A protein surface that mixes acidic side chains, exposed backbone and hydrophobic patches poses a problem of compensation: a binder must bury the nonpolar parts while replacing the hydrogen bonds that the polar parts make with water. Here that surface belonged to a DUF6287 domain-containing protein from Streptococcus, and the binder was a nanobody. All structures and binding effects below were model predictions, which experiments might not reproduce.

Target sequence: MNIEEILAGDFSSIAGTWENDYEERLVFDDKGLVSETYQVTLTTALAEGGFLSTQFEPIRALVGGALIRFIPSGIDASNPDTQDRSKHFKDRIWLSQSNGDLAFAREFYYKID

Starting nanobody: EVQLVESGGGLVQPGGSLRLSCAASGFTLSSYVMSWVRQAPGKGLEWIGRITYRGGTRYNPSLKSLVTISRDNSKNTLYLQMNSLRAEDTATYYCARHDDNAVFGLLDPLAGLDYWGQGTTVTVSS

This is the structural model for those sequences.
């Protein structure tokens, strides 16, 4: 996972299928999220603490999106309000509507291919 | 061509049980996240629950004790078992397929449903 490349619009380092413990999936190619419903946008992207945070949002709706985090292996994404309970030795993706949800280890996505 | 056909609806007494079926063609059910959704007369869509690639299930918390979703991969068929039915469970019941990037539980559980069946009607009345 290369967050500098992702921030520049190159998703090649994360291309493939990612799955959480609930068997929900995210699929990326070199250009971004592969979906007709949702998109990952970089207009609000923030690279801080060694990981990238940005928006996961519907393509056609005006309703708000969620925060998506691209977290490289070895990076602790904990913040003052919650602890990152994921497998820190793996690259992982987290999709959340609030910062407080990092404590839910089952919601982290890991690459399965 | 992707098709979903619901069946098994009908008239049932309060407290009764009913099993709905959703026959899929044009795709393999176990390759997609599948949902059940209902719409009561004059009401909006209400998500019931979903089943994933390996059979994991998630339910609307208000319905969790009343419903069970299952799948028979050899018949390419999805099921909804409903128990302890009440008059408010009167609705048209739909099965629907999520797209390949089925992200669920964070936004709108009805978003990302790209193919729907025509529905089967359940009436709960004494």
């Amino acid at each position: 996972m290369n967050i500098e490349e992702i921030l520049a619009g190159d998703f090649s380092s994360i291309a493939g299928t990612w799955e959480n413990d609930y068997e929900e999936r995210l699929v990326f190619d070199d250009k971004g999220l592969v979906s007709e419903t949702y998109q990952v946008t970089l207009t609000t992207a923030l690279a801080e603490g060694g990981f990238l945070s940005t928006q996961f949002e519907p393509i056609r709706a005006l309703v708000g999106g969620a925060l998506i985090r691209f977290i490289p292996s070895g990076i602790d994404a904990s913040n003052p309000d919650t602890q990152d309970r994921s497998k820190h030795f793996k690259d992982r993706i987290w999709l959340s509507q609030s910062n407080g949800d990092l404590a839910f280890a089952r919601e982290f996505y890991y690459k399965i291919d | 061509e992707v098709q979903l056909v619901e069946s098994g609806g009908g008239l049932v007494q309060p407290g009764g049980s009913l099993r709905l079926s959703c026959a899929a063609s044009g795709f393999t059910l176990s390759s997609y996240v599948m949902s059940w959704v209902r719409q009561a007369p004059g009401k909006g869509l209400e998500w019931i629950g979903r089943i994933t690639y390996r059979g994991g299930t998630r339910y609307n918390p208000s319905l969790k004790s009343l419903v069970t979703i299952s799948r028979d991969n050899s018949k390419n068929t999805l099921y909804l078992q409903m128990n302890s039915l009440r008059a408010e469970d009167t609705a048209t019941y739909y099965c629907a397929r999520h797209d390949d990037n089925a992200v669920f539980g964070l936004l709108d559980p009805l978003a990302g449903l790209d193919y729907w069946g025509q529905g089967t009607t359940v009436t709960v009345s004494s």

Residues are numbered sequentially along each chain, not by an antibody scheme. Each trial mutated the best nanobody so far, called the reference, and was compared with it.

Trial 1 combined p.Arg54Val in the binding loop CDR2 with p.Leu106Trp in CDR3. The starting nanobody could not be placed reliably on the target, so its contacts were unknown. Predicted affinity fell. The variant's placement was also uncertain, leaving no structural explanation.

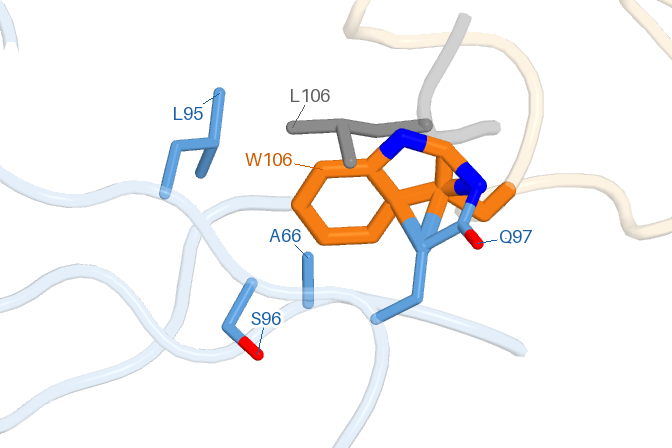
The p.Leu106Trp site, with the old side chain gray, the new one orange, and target Ala66, Leu95, Ser96 and Gln97 blue. Throughout, dashed lines are the polar contacts of just the one model drawn; some don't hold up in repeat predictions, and the text doesn't count them.

In trial 2, p.Asn101Phe exchanged a small CDR3 amide for an aromatic ring. Predicted affinity was essentially unchanged, and no clear binding mode emerged. The start remained the reference.

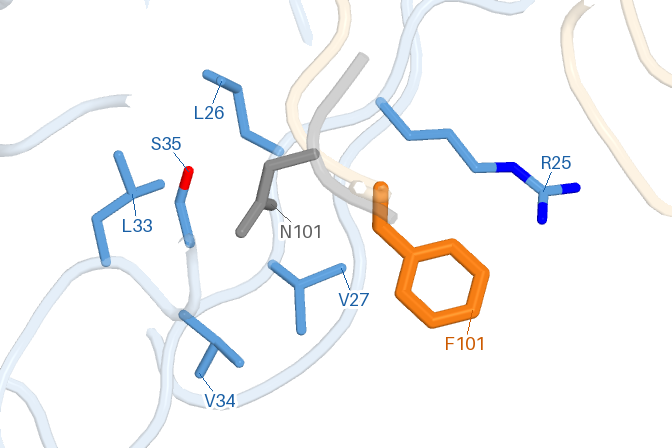
The p.Asn101Phe site beside target Leu26, Leu33 and Ser35.

Trial 3 placed opposite charges side by side in CDR2 through p.Thr52Asp and p.Tyr53Arg. The variant underperformed in silico, again without a dependable structure to suggest why.

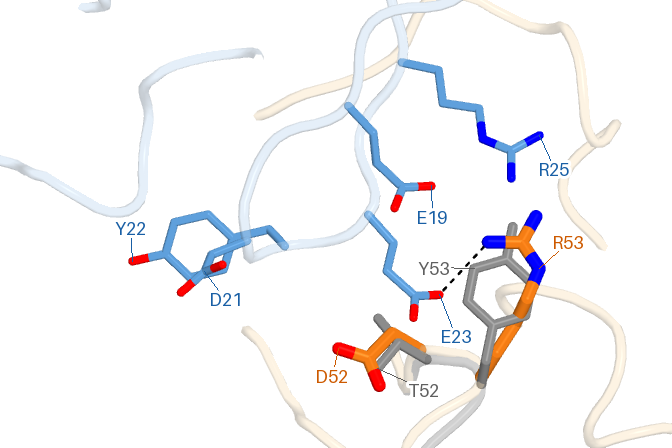
Mutations p.Thr52Asp and p.Tyr53Arg near target Glu23 and Arg25, with the old binder laid onto the new pose.

Trial 4 paired p.Arg54Val with p.Phe104Tyr, which added a hydroxyl to a CDR3 ring. It came out behind in the prediction. Both variants carrying Val54 had lost ground, hinting that arginine suited this acidic target, but neither isolated that mutation.

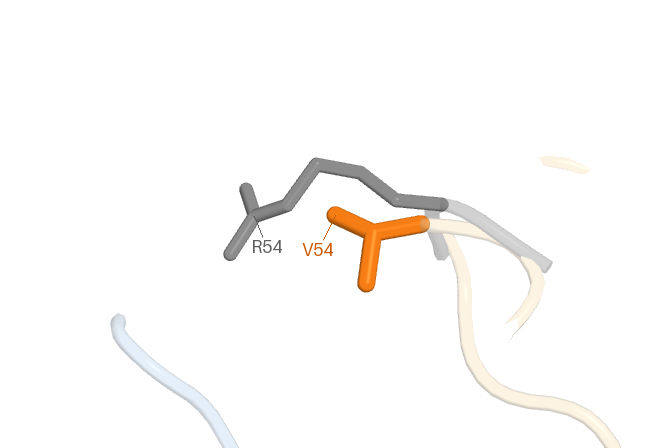
The p.Arg54Val site, with the old binder laid onto the new pose and no target residue near enough to draw.

Trial 5 altered CDR3 with p.Gly105His and p.Asp108Ser, at positions with no known partners. Predicted affinity rose sharply, and this variant became the reference. A defined complex now appeared, in which His105 lay against target Tyr22, Glu24 and Glu107 and hydrogen-bonded to Glu24 through both backbone and side chain. Ser108 only grazed target Tyr38. Histidine may have anchored the loop while the loss of aspartate eased repulsion, though their contributions could not be separated.

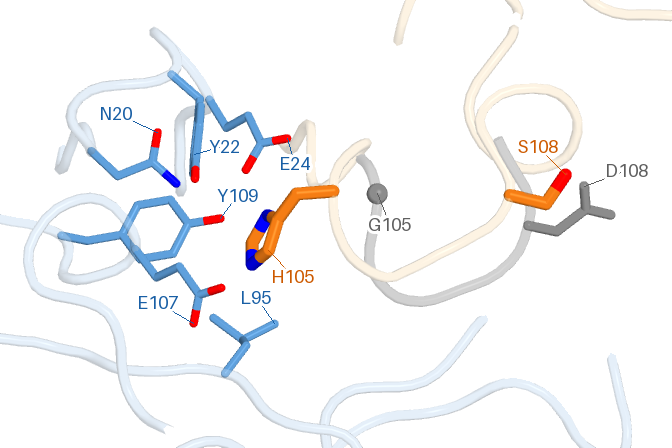
Mutations p.Gly105His and p.Asp108Ser, with target Tyr22, Glu24 and Glu107.

Trial 6 introduced p.Asp99Ser and p.Leu106His. Asp99 had hydrogen-bonded to target Ser35 and Thr37, while Leu106 had rested on target Leu95 and Ser96. The variant was expected to be a much weaker binder. Ser99 found no stable partner, His106 merely brushed target Glu107, and the nanobody shifted, gaining contacts at target Tyr22 and Glu24 but losing others at Glu23 and Arg25. Losing either the polar anchor or the hydrophobic one could have been responsible.

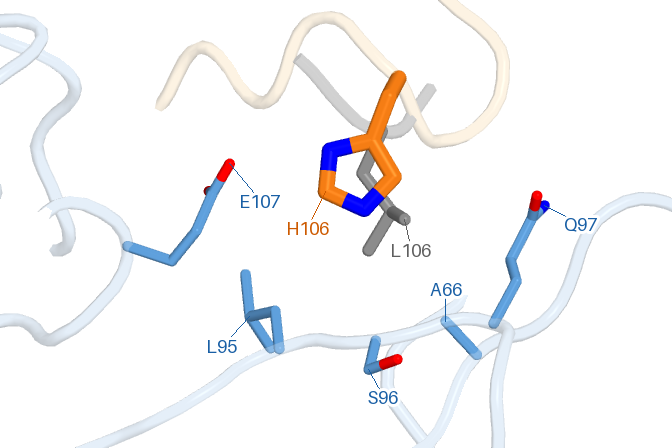
The p.Leu106His site with target Leu95, Ser96 and Glu107.

In trial 7, p.Val103Ile enlarged a side chain that had touched target Phe56. Predicted affinity fell, even though isoleucine reached target Leu26, Leu95 and Tyr109 as well as Phe56. The contacts alone did not explain the loss, although crowding was one possibility.

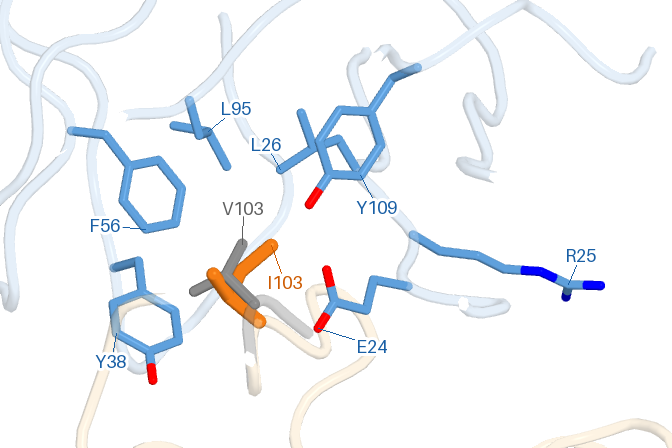
The p.Val103Ile site among target Leu26, Phe56, Leu95 and Tyr109.

Trial 8 joined p.Asp99Glu, which lengthened the acid bonded to target Ser35 and Thr37, with p.Leu113Ile, at a position without lasting contacts. The variant came out about level in the prediction and was not retained. Glu99 preserved the hydrogen bonds and Ile113 stayed unengaged, as might be expected of conservative exchanges, although some neighbouring contacts changed.

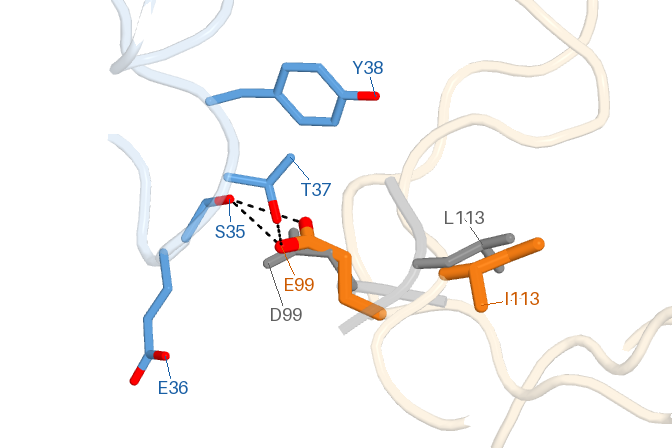
Mutations p.Asp99Glu and p.Leu113Ile, with target Ser35 through Tyr38.

Trial 9 made p.Tyr53Arg and p.His105Ser, replacing a ring that lay on target Glu23 and Arg25 and another that bonded to target Glu24. Predicted affinity fell steeply, and the complex was no longer well defined. Serine was probably too short to stand in for histidine, but Arg53, also present in trial 3, may have shared the cost.

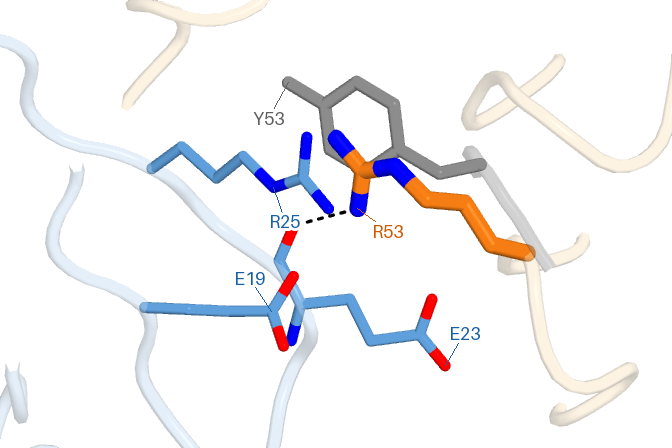
The p.Tyr53Arg site near target Glu19, Glu23 and Arg25.

Trial 10 tested p.Tyr53Phe with p.Ser108Thr. Tyr53 had contacted target Glu23 and Arg25, and Ser108 had just reached target Tyr38. This pair underperformed in silico. Phe53 kept the ring contacts, whereas Thr108 had no persistent partner, so it was unclear whether the missing hydroxyl or the added methyl mattered.

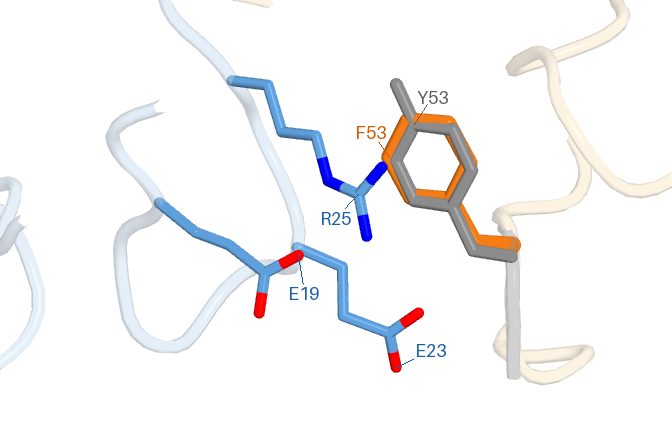
The p.Tyr53Phe site beside target Glu19, Glu23 and Arg25.

In trial 11, p.Ala111Asn replaced a residue in marginal contact with target Thr37 and Tyr38. The variant came out ahead in the prediction and became the reference. Asn111 settled against target Tyr38 and Pro58. Elsewhere, Asp99 gained a hydrogen bond to the backbone of target Glu36 and His105 reached target Tyr109, while Leu107 left target Gly65. The longer side chain may have seated CDR3 more snugly.

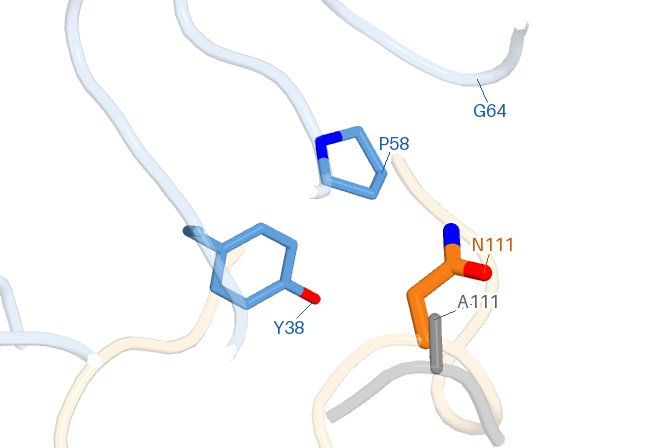
The p.Ala111Asn site with target Tyr38, Pro58 and Gly64.

Trial 12 added bulk through p.Val103Phe and p.Gly112Leu. Val103 had sat against target Phe56 and Leu95, and Gly112 had skimmed target Thr37 and Tyr38. A large fall in predicted affinity followed, with no reliable placement. Crowding at position 103 would agree with trial 7, but the glycine replacement could also have disrupted the loop.

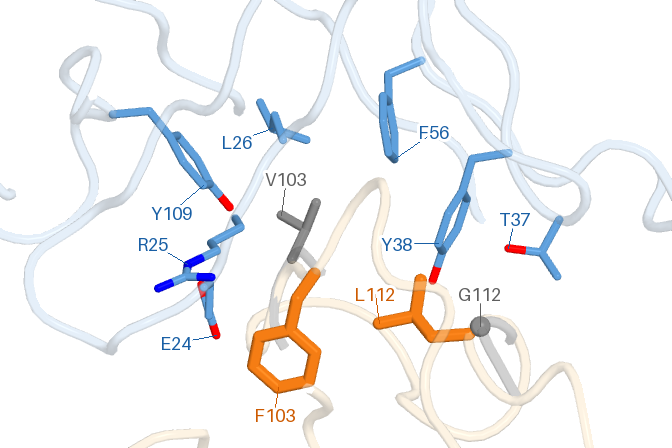
Mutations p.Val103Phe and p.Gly112Leu laid onto the earlier pose, with target Thr37, Tyr38 and Phe56.

Trial 13 combined p.Gly56Asp with p.Asp99Glu. Gly56, in CDR2, had lacked a regular partner, while Asp99 had bonded to target Ser35, Thr37 and the Glu36 backbone. The variant outperformed the reference in silico and replaced it. Glu99 kept the bonds to target Ser35 and Thr37, Asp56 lay near the like charge of target Glu23, and Asn111 lost touch with target Pro58. These contacts did not account for the gain, and neither mutation was tested alone.

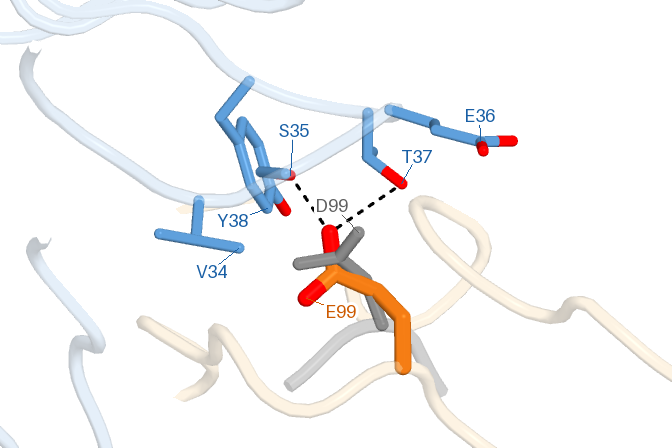
The p.Asp99Glu site alongside target Val34 through Tyr38.

In trial 14, p.Gly112Lys put a long, charged side chain where glycine had lightly touched target Thr37. The nanobody was expected to be a far weaker binder and had no clear binding mode. Since the Leu112 variant had behaved similarly, this position probably needed the small size or backbone freedom of glycine.

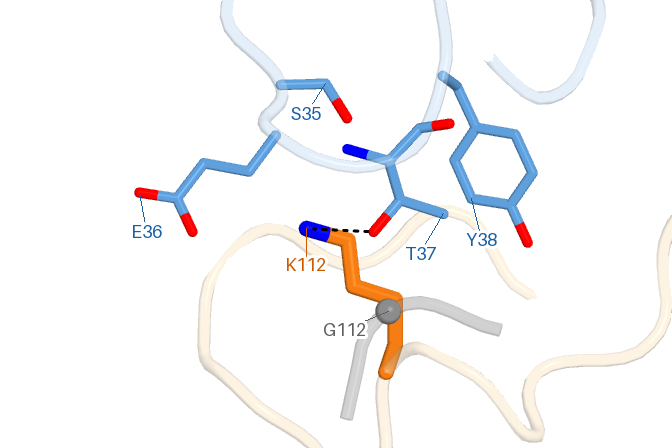
The p.Gly112Lys site near target Ser35 through Tyr38.

Trial 15 brought together p.Arg54Pro and p.Asn101Gly. Arg54 had formed salt bridges with target Glu19 and Glu23. Asn101 had nestled among target Leu26, Leu33 and Ser35, bonding to the backbone of Val27 and Val34. The variant came out far behind in the prediction, its placement unresolved. Neither replacement could supply those polar side-chain interactions, and either might have altered its loop's shape.

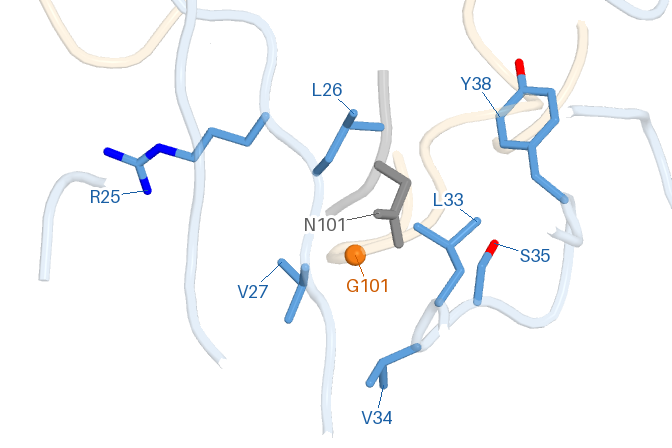
The p.Asn101Gly site laid onto the earlier pose, with target Leu26, Val27, Leu33 and Val34.

Trial 16 comprised p.Ala102Leu and p.Leu107Val. Ala102 had touched target Glu24 and used its backbone to bond to target Tyr109 and the Arg25 backbone. Leu107 had leaned on target Tyr38, Phe56 and Gly65. Predicted affinity fell greatly, and no trustworthy complex remained. Leucine may have pried the paired backbones apart, or valine may have fallen short of the aromatic patch.

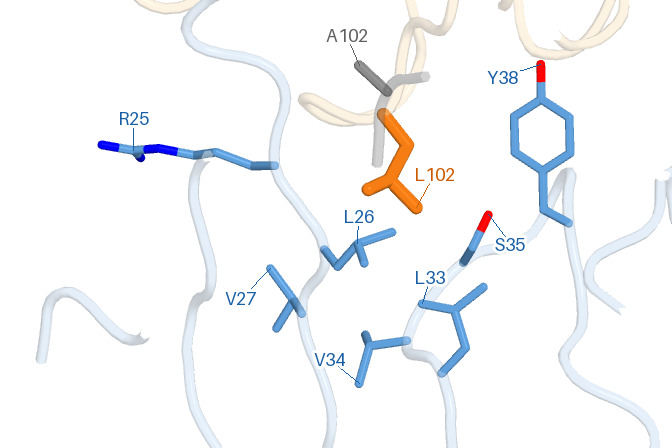
The p.Ala102Leu site beside target Arg25, Leu26 and Val27.

Trial 17 changed adjacent residues with p.His105Gln and p.Leu106His. His105 had engaged target Tyr22, Glu24, Glu107 and Tyr109, while Leu106 had covered target Leu95 through Gln97. The variant underperformed by a wide margin in silico. Gln105 held only target Glu24, and His106 took over contacts with target Tyr22, Glu24 and Glu107. Phe104 moved onto target Ala66, Leu95 and Ser96, and Glu99 lost its bond to target Ser35. The loop had apparently slipped into a less favorable arrangement.

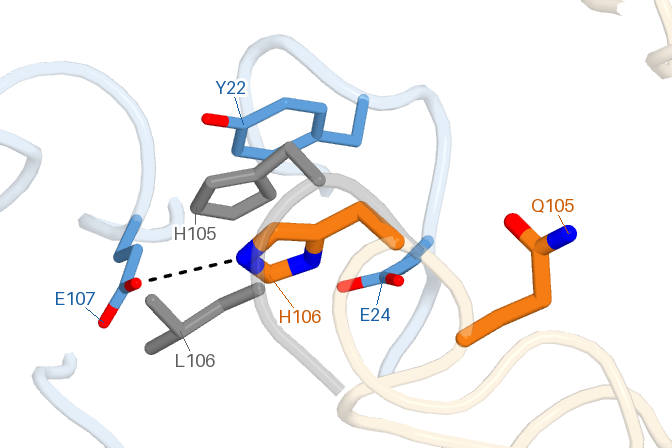
Mutations p.His105Gln and p.Leu106His near target Tyr22, Glu24 and Glu107, with the old binder laid onto the new pose.

The best design was that of trial 13, carrying p.Gly56Asp, p.Asp99Glu, p.Gly105His, p.Asp108Ser and p.Ala111Asn. Its interface was modelled with confidence, and it was expected to be a much stronger binder than the start.

Final nanobody: EVQLVESGGGLVQPGGSLRLSCAASGFTLSSYVMSWVRQAPGKGLEWIGRITYRGDTRYNPSLKSLVTISRDNSKNTLYLQMNSLRAEDTATYYCARHEDNAVFHLLSPLNGLDYWGQGTTVTVSS

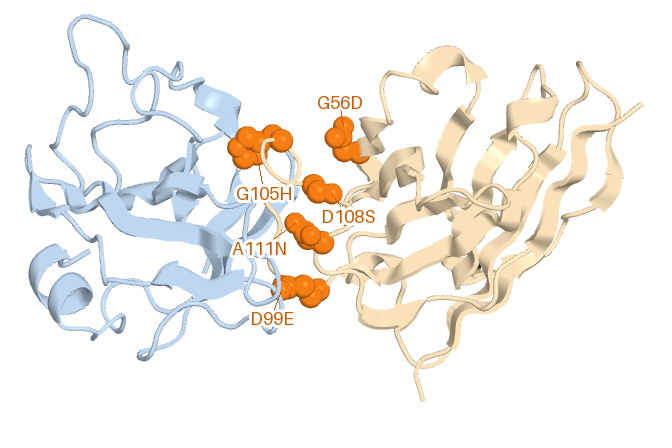
The whole final complex, with the target pale blue, the binder pale orange and side chains differing from the start as orange spheres.

Overall, the predictions favored a binder whose CDR3 carried most of the interface and matched each patch in kind. Its polar anchors were His105 at target Glu24, an acid at position 99 facing target Ser35 and Thr37, and Asn101 and a small Ala102 bonding to the target backbone. Aliphatic Val103, Leu106 and Leu107 covered the surface around target Phe56 and Leu95, while Asn111 rested on target Tyr38. In CDR2, Tyr53 lay across target Glu23 and Arg25, and Arg54 paired with target Glu19 and Glu23.

The clearest preferences came from single mutations: asparagine over alanine at binder position 111, valine over isoleucine at 103, and glycine over lysine at 112. Paired mutations argued less directly against replacing His105, making Leu106 polar or restoring Asp108. The predictions thus favored keeping binder positions 103 and 112 compact, and a larger side chain could be a liability even when it touched more of the target.